# Side-chain replacements in a nanobody against a cupin type-2 domain-containing protein

The target is a cupin type-2 domain-containing protein.

Target sequence: MEISPNGSRASSIGPAENFTGHARRDPLFTAPAPSRMMGGSVTFDAGARTVWHTHPVGQMLVITSGAGRVGSWGGPVRDVGPGDVVWFAPGEKHWHGAAPDVGMSHIAIVEAEDGVSSDWLEPVTEAQYIGEAWS

Starting nanobody, numbered sequentially along the chain: QWQLVESGGGLVQAGGSLRLSCTASGFIFSIIMMGWYRQTAGNEREWVAFITNLGYTRYADSVKGRFTISRDNAKNTVYLQMNSLKPEDTAVYYCAANAKRGKKYEDYWGQGTPVTVSS

The predicted pose of the binder on its target:
């Protein structure tokens, strides 16, 4: 049994190449072999979101506070709230972030494949973020 | 250089079936995400389905259980099997690809294939 006490893990700011707006990242765990599980908590300011990205083995989000927004390539923008669980399939191009006027926090759980857990792509435009038609 | 060519559209009675095909050229097909969209006169394009490069599929609620997207990487082709067609499925159907150029993904569109479902 290993316990990582709250406050023992350094926070970081999400880099501008992977986020629009301000997001704070709080690492949770990187499991030792044979596990490949990795987890972190992300706190978005209102209007902040990730860029478009994919995960080779998928991503699970657990919304912990505030009001969130999620989207997939071609699909509708969906609002999410605390207690909601979001699953993104392997290879699914997607994004997630806060609502326009309320911040959001979630836990993200991913699995690495050959040392790679994410592929970060282009920024989510304002039109995409507010859910205007994809065209 | 690149092309997306749809085929298989036409006139069909309600309750009938059609299979759309889209052949892609100028892409590394096995690594691109493919989708189908549709547009009725005077409306915006509506997403129908997508399939990831890894074979995972998603569908719009309006077509779930009736339409099936699939891909054949050996033929560089994506398909849309449309069953139990309804008059509201009448639209121009567009094949779309999302492909990476450098670090940037871009959307690519075919010319469209019209589908008419008569009541």

All structures and outcomes below are computed rather than measured, and reflect a model's prediction of binding at the interface.

## Step 1: Asn98Thr/Tyr105Val

Asn98Thr/Tyr105Val changes two CDR3 residues of the starting nanobody, which has no reliable pose from which to read contacts. The modelled interface improves greatly, and this variant becomes the template. Thr98 lies against target Trp73 and Lys93 and hydrogen-bonds to the lysine, while Val105 meets target Leu121 and Glu122. Compact, beta-branched side chains probably let the loop settle close to the target, although the gain cannot be assigned to either replacement alone.

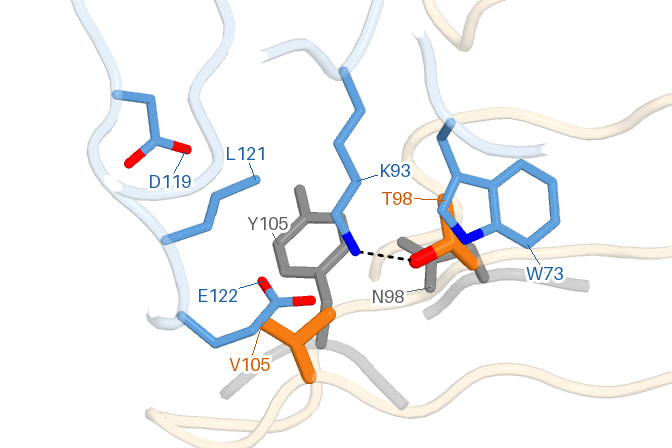
Asn98Thr/Tyr105Val, with old side chains in gray, new ones in orange, and target Trp73, Lys93, Leu121 and Glu122 in blue. Here and below, any dashes link polar atoms that lie close in one sampled model; some don't hold up in repeat predictions, and the text doesn't count them.

## Step 2: Tyr56Phe/Asp107Gly

Tyr56Phe/Asp107Gly alters a CDR2 tyrosine resting on target Ala89 and Pro90, and a CDR3 aspartate. That aspartate touches and hydrogen-bonds to target Trp73 and forms a salt bridge with Lys93, though it lies near the like-charged Glu122. The variant ranks far worse and is dropped. It has no dependable pose. Losing the carboxylate and loosening the loop with glycine may be responsible, but the missing tyrosine hydroxyl could also matter.

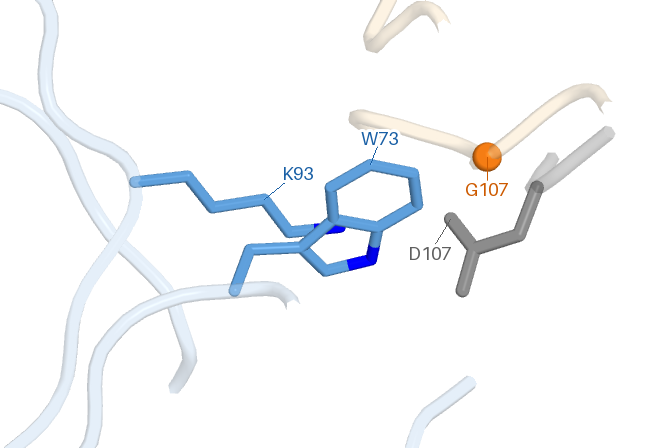
Asp107Gly beside target Trp73 and Lys93.

## Step 3: Met33Leu/Leu54Gly

In Met33Leu/Leu54Gly, the outgoing CDR1 methionine contacts target Trp73, Glu92 and Lys93, and the CDR2 leucine contacts target Pro56 and Pro90. The modelled interface deteriorates sharply, so the template stands. The binder can no longer be placed reliably. Branched leucine may not follow methionine's flexible path between the target side chains, and glycine offers nothing to cover the prolines.

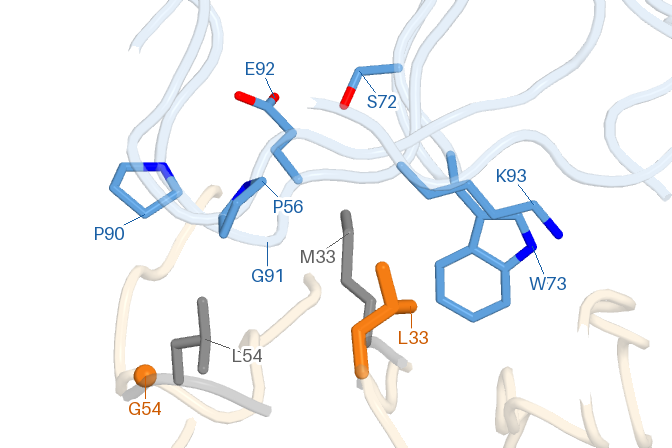
Met33Leu/Leu54Gly with target Pro56, Trp73, Pro90, Glu92 and Lys93.

## Step 4: Ile32Val/Thr98Val/Asp107Ile

Ile32Val/Thr98Val/Asp107Ile shortens a CDR1 residue touching target Leu121 and replaces both polar CDR3 partners of target Trp73 and Lys93. This combination ranks far worse and is set aside. No convincing pose emerges. Valine keeps threonine's shape without its hydroxyl, and isoleucine carries no charge, so the target lysine plausibly loses both its hydrogen bond and its salt bridge.

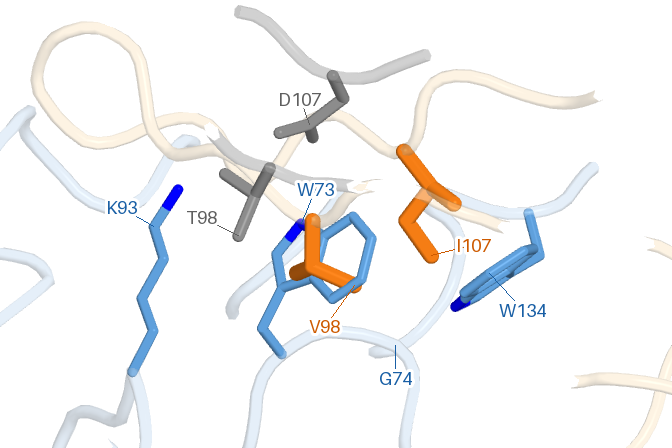
Thr98Val/Asp107Ile laid onto the template's pose, with target Trp73, Gly74, Lys93 and Trp134.

## Step 5: Thr52Ile/Thr98Val

Thr52Ile/Thr98Val exchanges two threonines. Thr52 in CDR2 hydrogen-bonds to the backbone of target Pro90 and touches Gly91 and Glu92, while Thr98 bonds to target Lys93. A large deterioration of the modelled interface follows, and neither replacement is kept. The pose is uncertain, but neither new side chain can form a hydrogen bond, which suggests that at least one of the hydroxyls is important.

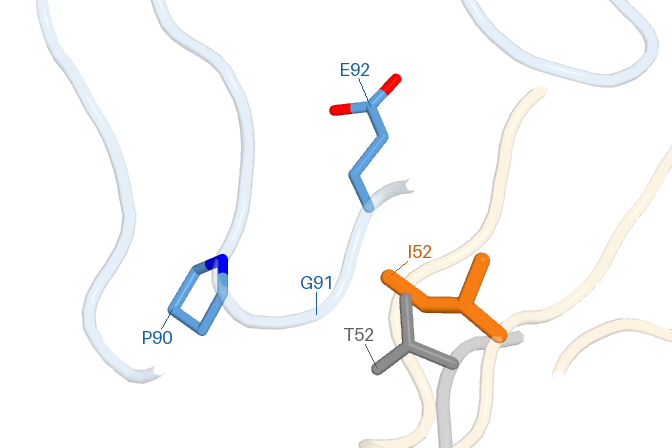
Thr52Ile next to target Pro90, Gly91 and Glu92.

## Step 6: Ile32Trp/Thr52Phe

Ile32Trp/Thr52Phe introduces aromatic rings where isoleucine meets target Leu121 and threonine meets the target loop from Pro90 to Glu92. The result ranks far worse than the template, which is retained. With no trustworthy pose, the cause can only be inferred: the rings may be too bulky, and phenylalanine cannot supply the hydrogen bond to the target backbone.

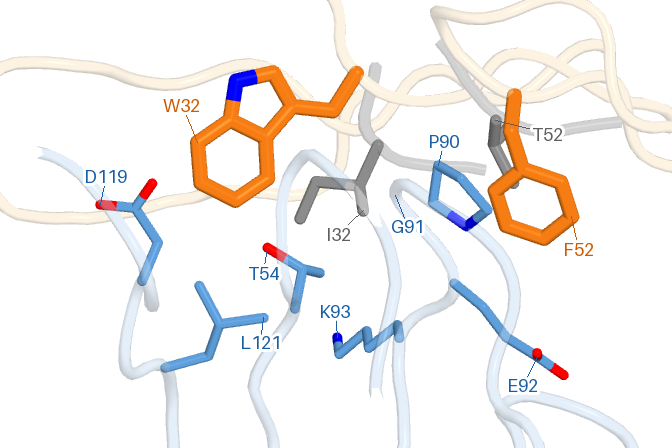
Ile32Trp/Thr52Phe with target Pro90, Gly91, Glu92 and Leu121.

## Step 7: Phe50Ile/Asp107Thr

Phe50Ile/Asp107Thr replaces the CDR2 ring lying against target Glu92 and the aspartate that engages target Trp73 and Lys93. The modelled interface deteriorates markedly, and the pair is discarded. New contacts cannot be read with confidence. Isoleucine lacks the ring's flat face, and threonine, though polar, cannot form a salt bridge; either loss could account for the result.

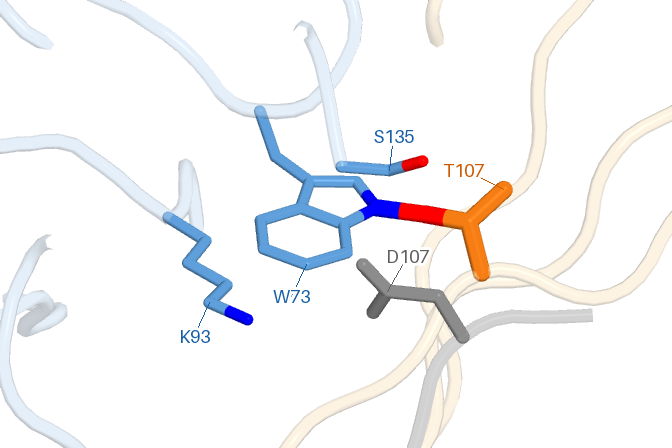
Asp107Thr near target Trp73, Lys93 and Ser135.

## Step 8: Thr98Asp/Asp107Glu

Thr98Asp/Asp107Glu changes two residues that each contact target Trp73 and Lys93, adding one acid and lengthening another. Ranking far worse, the variant leaves the template unchanged. Its placement on the target is unresolved. Extra negative charge might seem to suit a lysine, but neighbouring carboxylates may repel each other and target Glu122, and they are costly to bury beside a tryptophan.

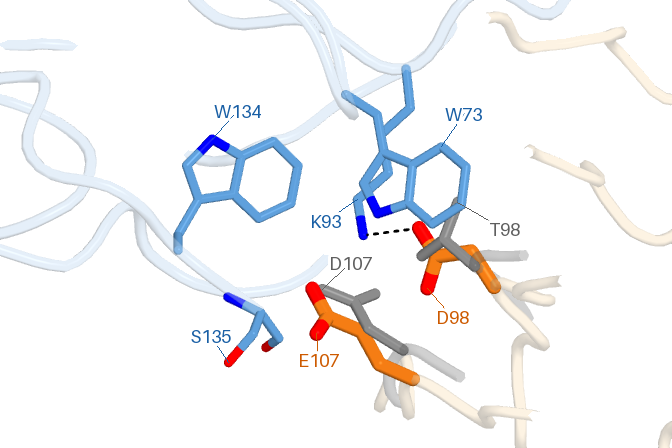
Thr98Asp/Asp107Glu with target Trp73, Lys93, Trp134 and Ser135.

## Step 9: Met34Thr/Gly35Val/Leu54Val

Met34Thr/Gly35Val/Leu54Val alters two CDR1 residues with no persistent target contact and shortens the leucine on target Pro56 and Pro90. The modelled interface improves substantially, and all three replacements enter the template.

Val35 now sits against target Trp73 and Gly74, Val54 retains only target Pro90, and Thr34 makes no lasting contact. Binder Trp47 reaches target Trp134, while binder Tyr37 leaves target Gly74 and Trp134, and Asp107 loses its hydrogen bond to target Trp73. Valine plausibly fills a space that glycine leaves empty beside Trp73, but its effect is not separated from the other two replacements.

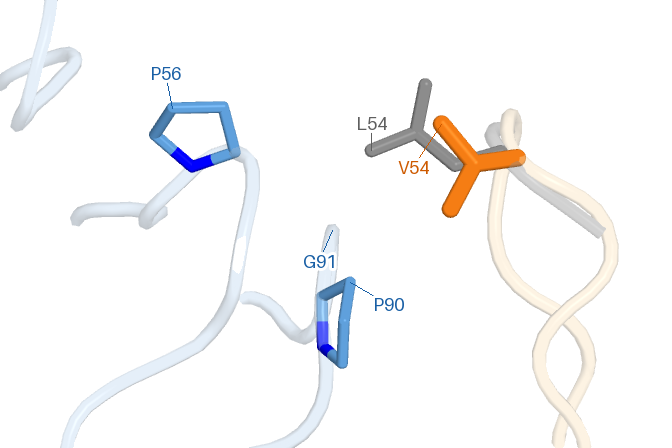
Leu54Val beside target Pro56, Pro90 and Gly91.

## Step 10: Val35Gly/Thr98His/Val105Tyr

Val35Gly/Thr98His/Val105Tyr restores two starting residues and introduces a histidine. In the template, Val35 touches target Trp73 and Gly74, Thr98 touches target Trp73 and Lys93, and Val105 touches target Leu121 and Glu122. The variant ranks far worse and is not carried forward. It lacks a credible pose, perhaps because glycine reopens a gap while the two rings crowd CDR3.

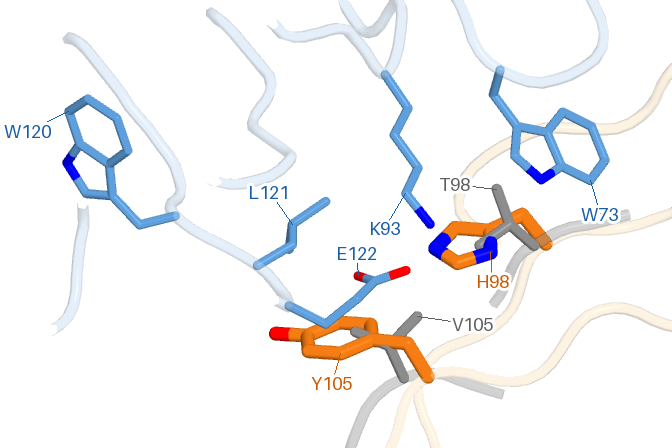
Thr98His/Val105Tyr with target Trp73, Lys93, Leu121 and Glu122.

## Step 11: Lys100Tyr/Asp107Val

Lys100Tyr/Asp107Val removes two CDR3 charges. Lys100 forms a salt bridge with target Asp119 and leans on Leu121, while Asp107 rests on target Trp73 near Glu122. The modelled interface deteriorates strongly, and the template is kept. Tyr100 hydrogen-bonds to target Asp119 and Val107 still touches target Trp73, but Val105 loses target Glu122. Trading the ion pair for a neutral bond may cost more than is gained by relieving any repulsion at position 107.

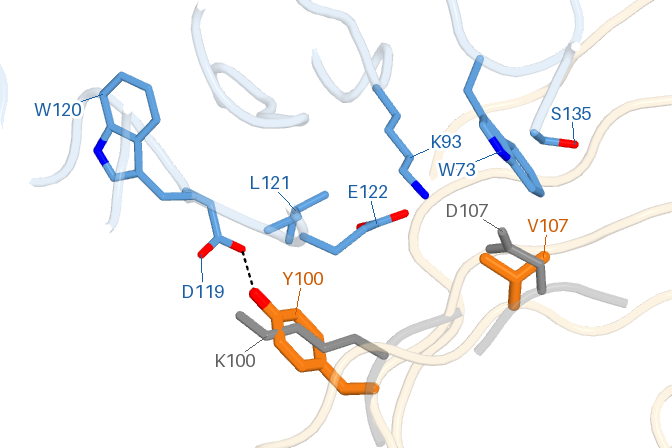
Lys100Tyr/Asp107Val with target Trp73, Asp119, Leu121 and Glu122.

## Step 12: Phe29Ser/Thr98His

Phe29Ser/Thr98His changes a CDR1 residue without stable target contact and the threonine bonded to target Lys93. This design ranks far worse and is not adopted. His98 still touches target Trp73 and Lys93, but without the hydrogen bond. Lys100 loses target Asp119 and Leu121, and Ile32 moves from target Leu121 to Gly91. Binder Tyr37 and Trp47 gain target Trp134 and Pro76, respectively. The pattern suggests a shifted binder, caused by the larger histidine, a less well supported CDR1, or both.

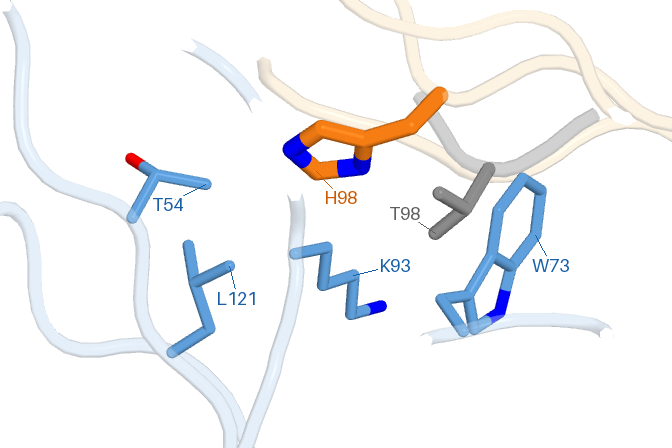
Thr98His among target Thr54, Trp73, Lys93 and Leu121.

## Step 13: Met33Asn/Val54Thr

Met33Asn/Val54Thr puts polar groups where methionine contacts target Trp73, Glu92 and Lys93 and valine contacts target Pro90. The modelled interface deteriorates severely, leaving the template in place. No pose is well supported. Asparagine is shorter than methionine, whereas threonine nearly matches valine in shape, so lost reach at 33 or lost nonpolar surface at either site is a likely cause.

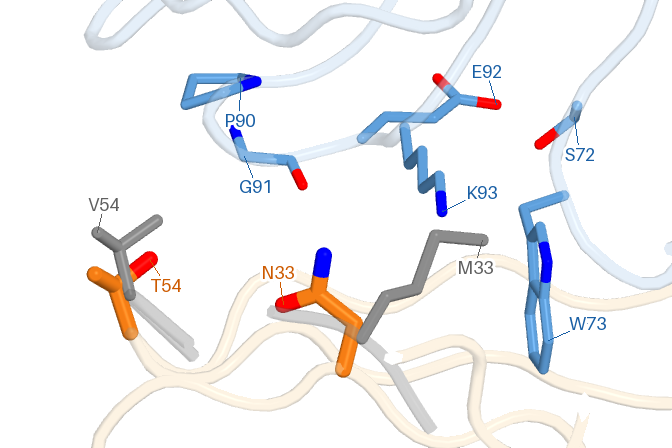
Met33Asn/Val54Thr laid onto the template's pose, with target Trp73, Pro90, Glu92 and Lys93.

## Step 14: Met33Asp/Asp107Ser

Met33Asp/Asp107Ser replaces two neighbours of target Trp73, of which the methionine also reaches target Glu92 and Lys93. The pair ranks far worse and is dropped. The model cannot settle on a pose. Aspartate at 33 would give up hydrophobic contact and bring a like charge toward target Glu92, while serine would probably cover less of the tryptophan.

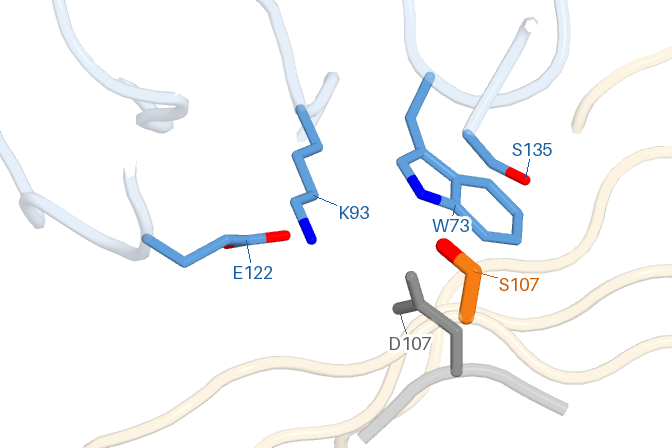
Asp107Ser laid onto the template's pose, near target Trp73, Lys93, Glu122 and Ser135.

## Step 15: Thr52Leu/Ala97Val/Lys100Trp

Thr52Leu/Ala97Val/Lys100Trp enlarges the threonine bonded to the backbone of target Pro90, an alanine that only grazes target Trp73, and the lysine paired with target Asp119. The modelled interface deteriorates greatly, and none of the three is retained. The binding geometry is uncertain. The new side chains would add bulk while forfeiting the hydrogen bond and salt bridge, which may explain the decline.

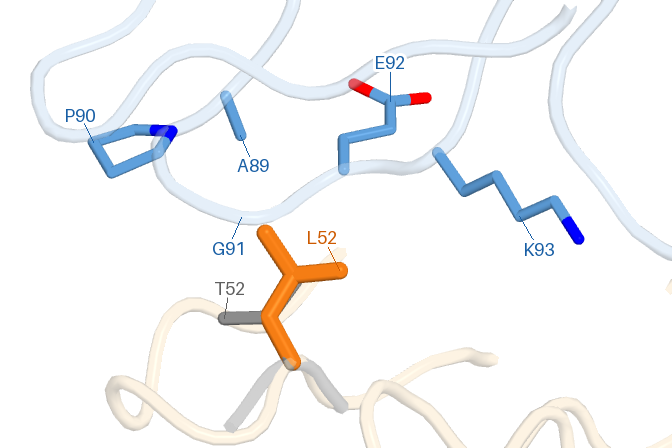
Thr52Leu laid onto the template's pose, beside target Ala89 to Lys93.

## Step 16: Tyr56Lys/Lys100Leu/Val105His

Tyr56Lys/Lys100Leu/Val105His replaces the ring on target Ala89 and Pro90, together with the two CDR3 residues covering target Asp119, Leu121 and Glu122. Against the template, which remains, it ranks far worse. No reliable contacts can be assigned. Lysine is probably a poor substitute for a ring against proline, leucine cannot pair with an acid, and histidine may fit less snugly than valine.

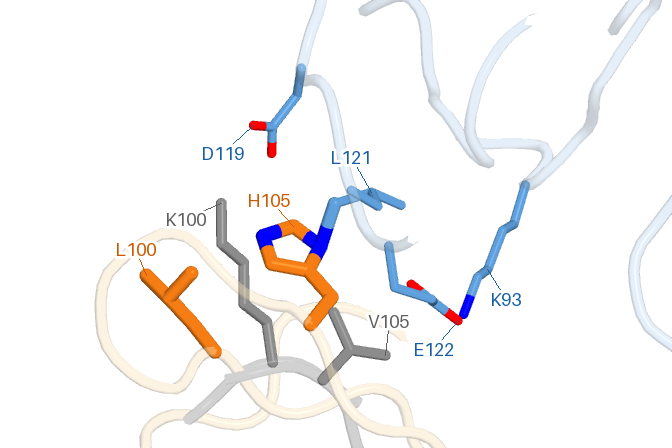
Lys100Leu/Val105His with target Lys93, Asp119, Leu121 and Glu122.

## Step 17: Met33Arg/Thr98Asp/Lys100Trp

Met33Arg/Thr98Asp/Lys100Trp places charges at two positions contacting target Trp73 and Lys93 and replaces the partner of target Asp119. The modelled interface deteriorates steeply, and the variant is discarded. Its pose is undetermined. Arginine could be repelled by target Lys93, both new charges may be hard to bury, and tryptophan cannot maintain the salt bridge.

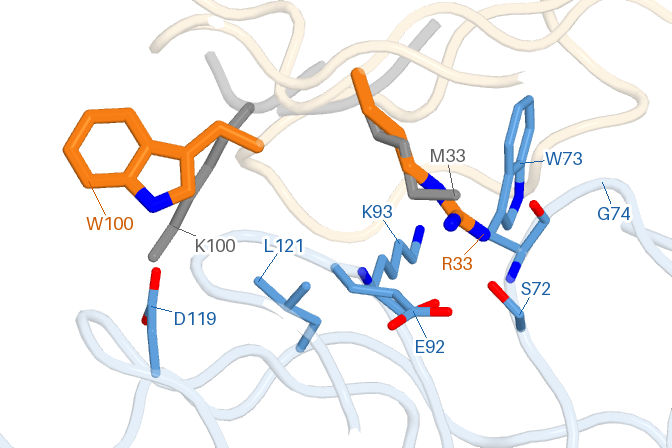
Met33Arg/Lys100Trp laid onto the template's pose, with target Trp73, Glu92, Lys93, Asp119 and Leu121.

## Step 18: Phe50Tyr/Thr98Arg

Phe50Tyr/Thr98Arg adds a hydroxyl to the ring on target Glu92 and replaces the threonine lying against target Trp73 and Lys93. The variant ranks far worse, so the template is unchanged. It cannot be positioned with confidence. A long, positive arginine seems ill suited to a compact site beside a lysine, although the added hydroxyl may also interfere.

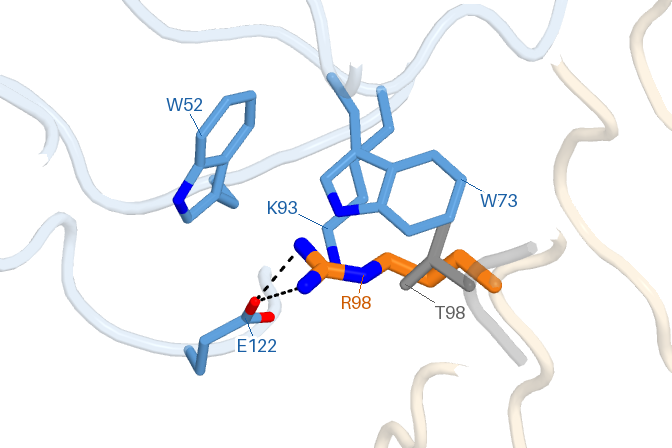
Thr98Arg near target Trp52, Trp73, Lys93 and Glu122.

## The final design and what the target favors

The best design is the template from step 9, carrying Met34Thr/Gly35Val/Leu54Val/Asn98Thr/Tyr105Val. It ranks far better than the start and has a confidently predicted interface.

Final sequence: QWQLVESGGGLVQAGGSLRLSCTASGFIFSIIMTVWYRQTAGNEREWVAFITNVGYTRYADSVKGRFTISRDNAKNTVYLQMNSLKPEDTAVYYCAATAKRGKKVEDYWGQGTPVTVSS

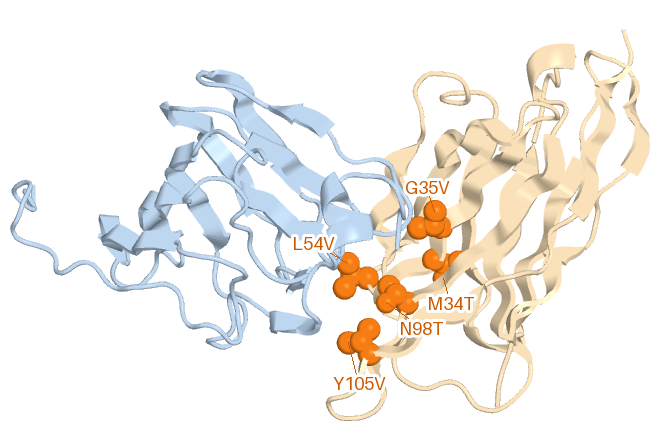
The whole final complex, with the target in pale blue, the binder in pale orange, and side chains that differ from the start as orange spheres.

Every step combines replacements, so preferences at single positions are inferences. Around target Trp73 and Lys93, the predictions favor flexible, nonpolar Met33, compact Val35 and a small hydrogen-bonding Thr98, supported by binder Ala96, Asp107 and Trp109. Every variant replacing Asp107 ranks worse, despite its closeness to target Glu122.

Along the target loop from Ala89 to Glu92, they favor Thr52 for its bond to the backbone, nonpolar Val54, and the rings of Phe50 and Tyr56. At target Asp119, Leu121 and Glu122, they favor a positive Lys100 flanked by aliphatic Ile32 and Val105. Binder framework residues Arg45 and Trp47 complete the interface against target Trp134.

The predictions disfavor added bulk at binder positions 32, 52, 98 and 105, polar or charged residues at 33, a charge of either sign at 98, and loss of the hydroxyls at 52 and 98 or the charge at 100. Overall, they favor close packing by modestly sized side chains, with the polar links to target Pro90, Lys93 and Asp119 intact.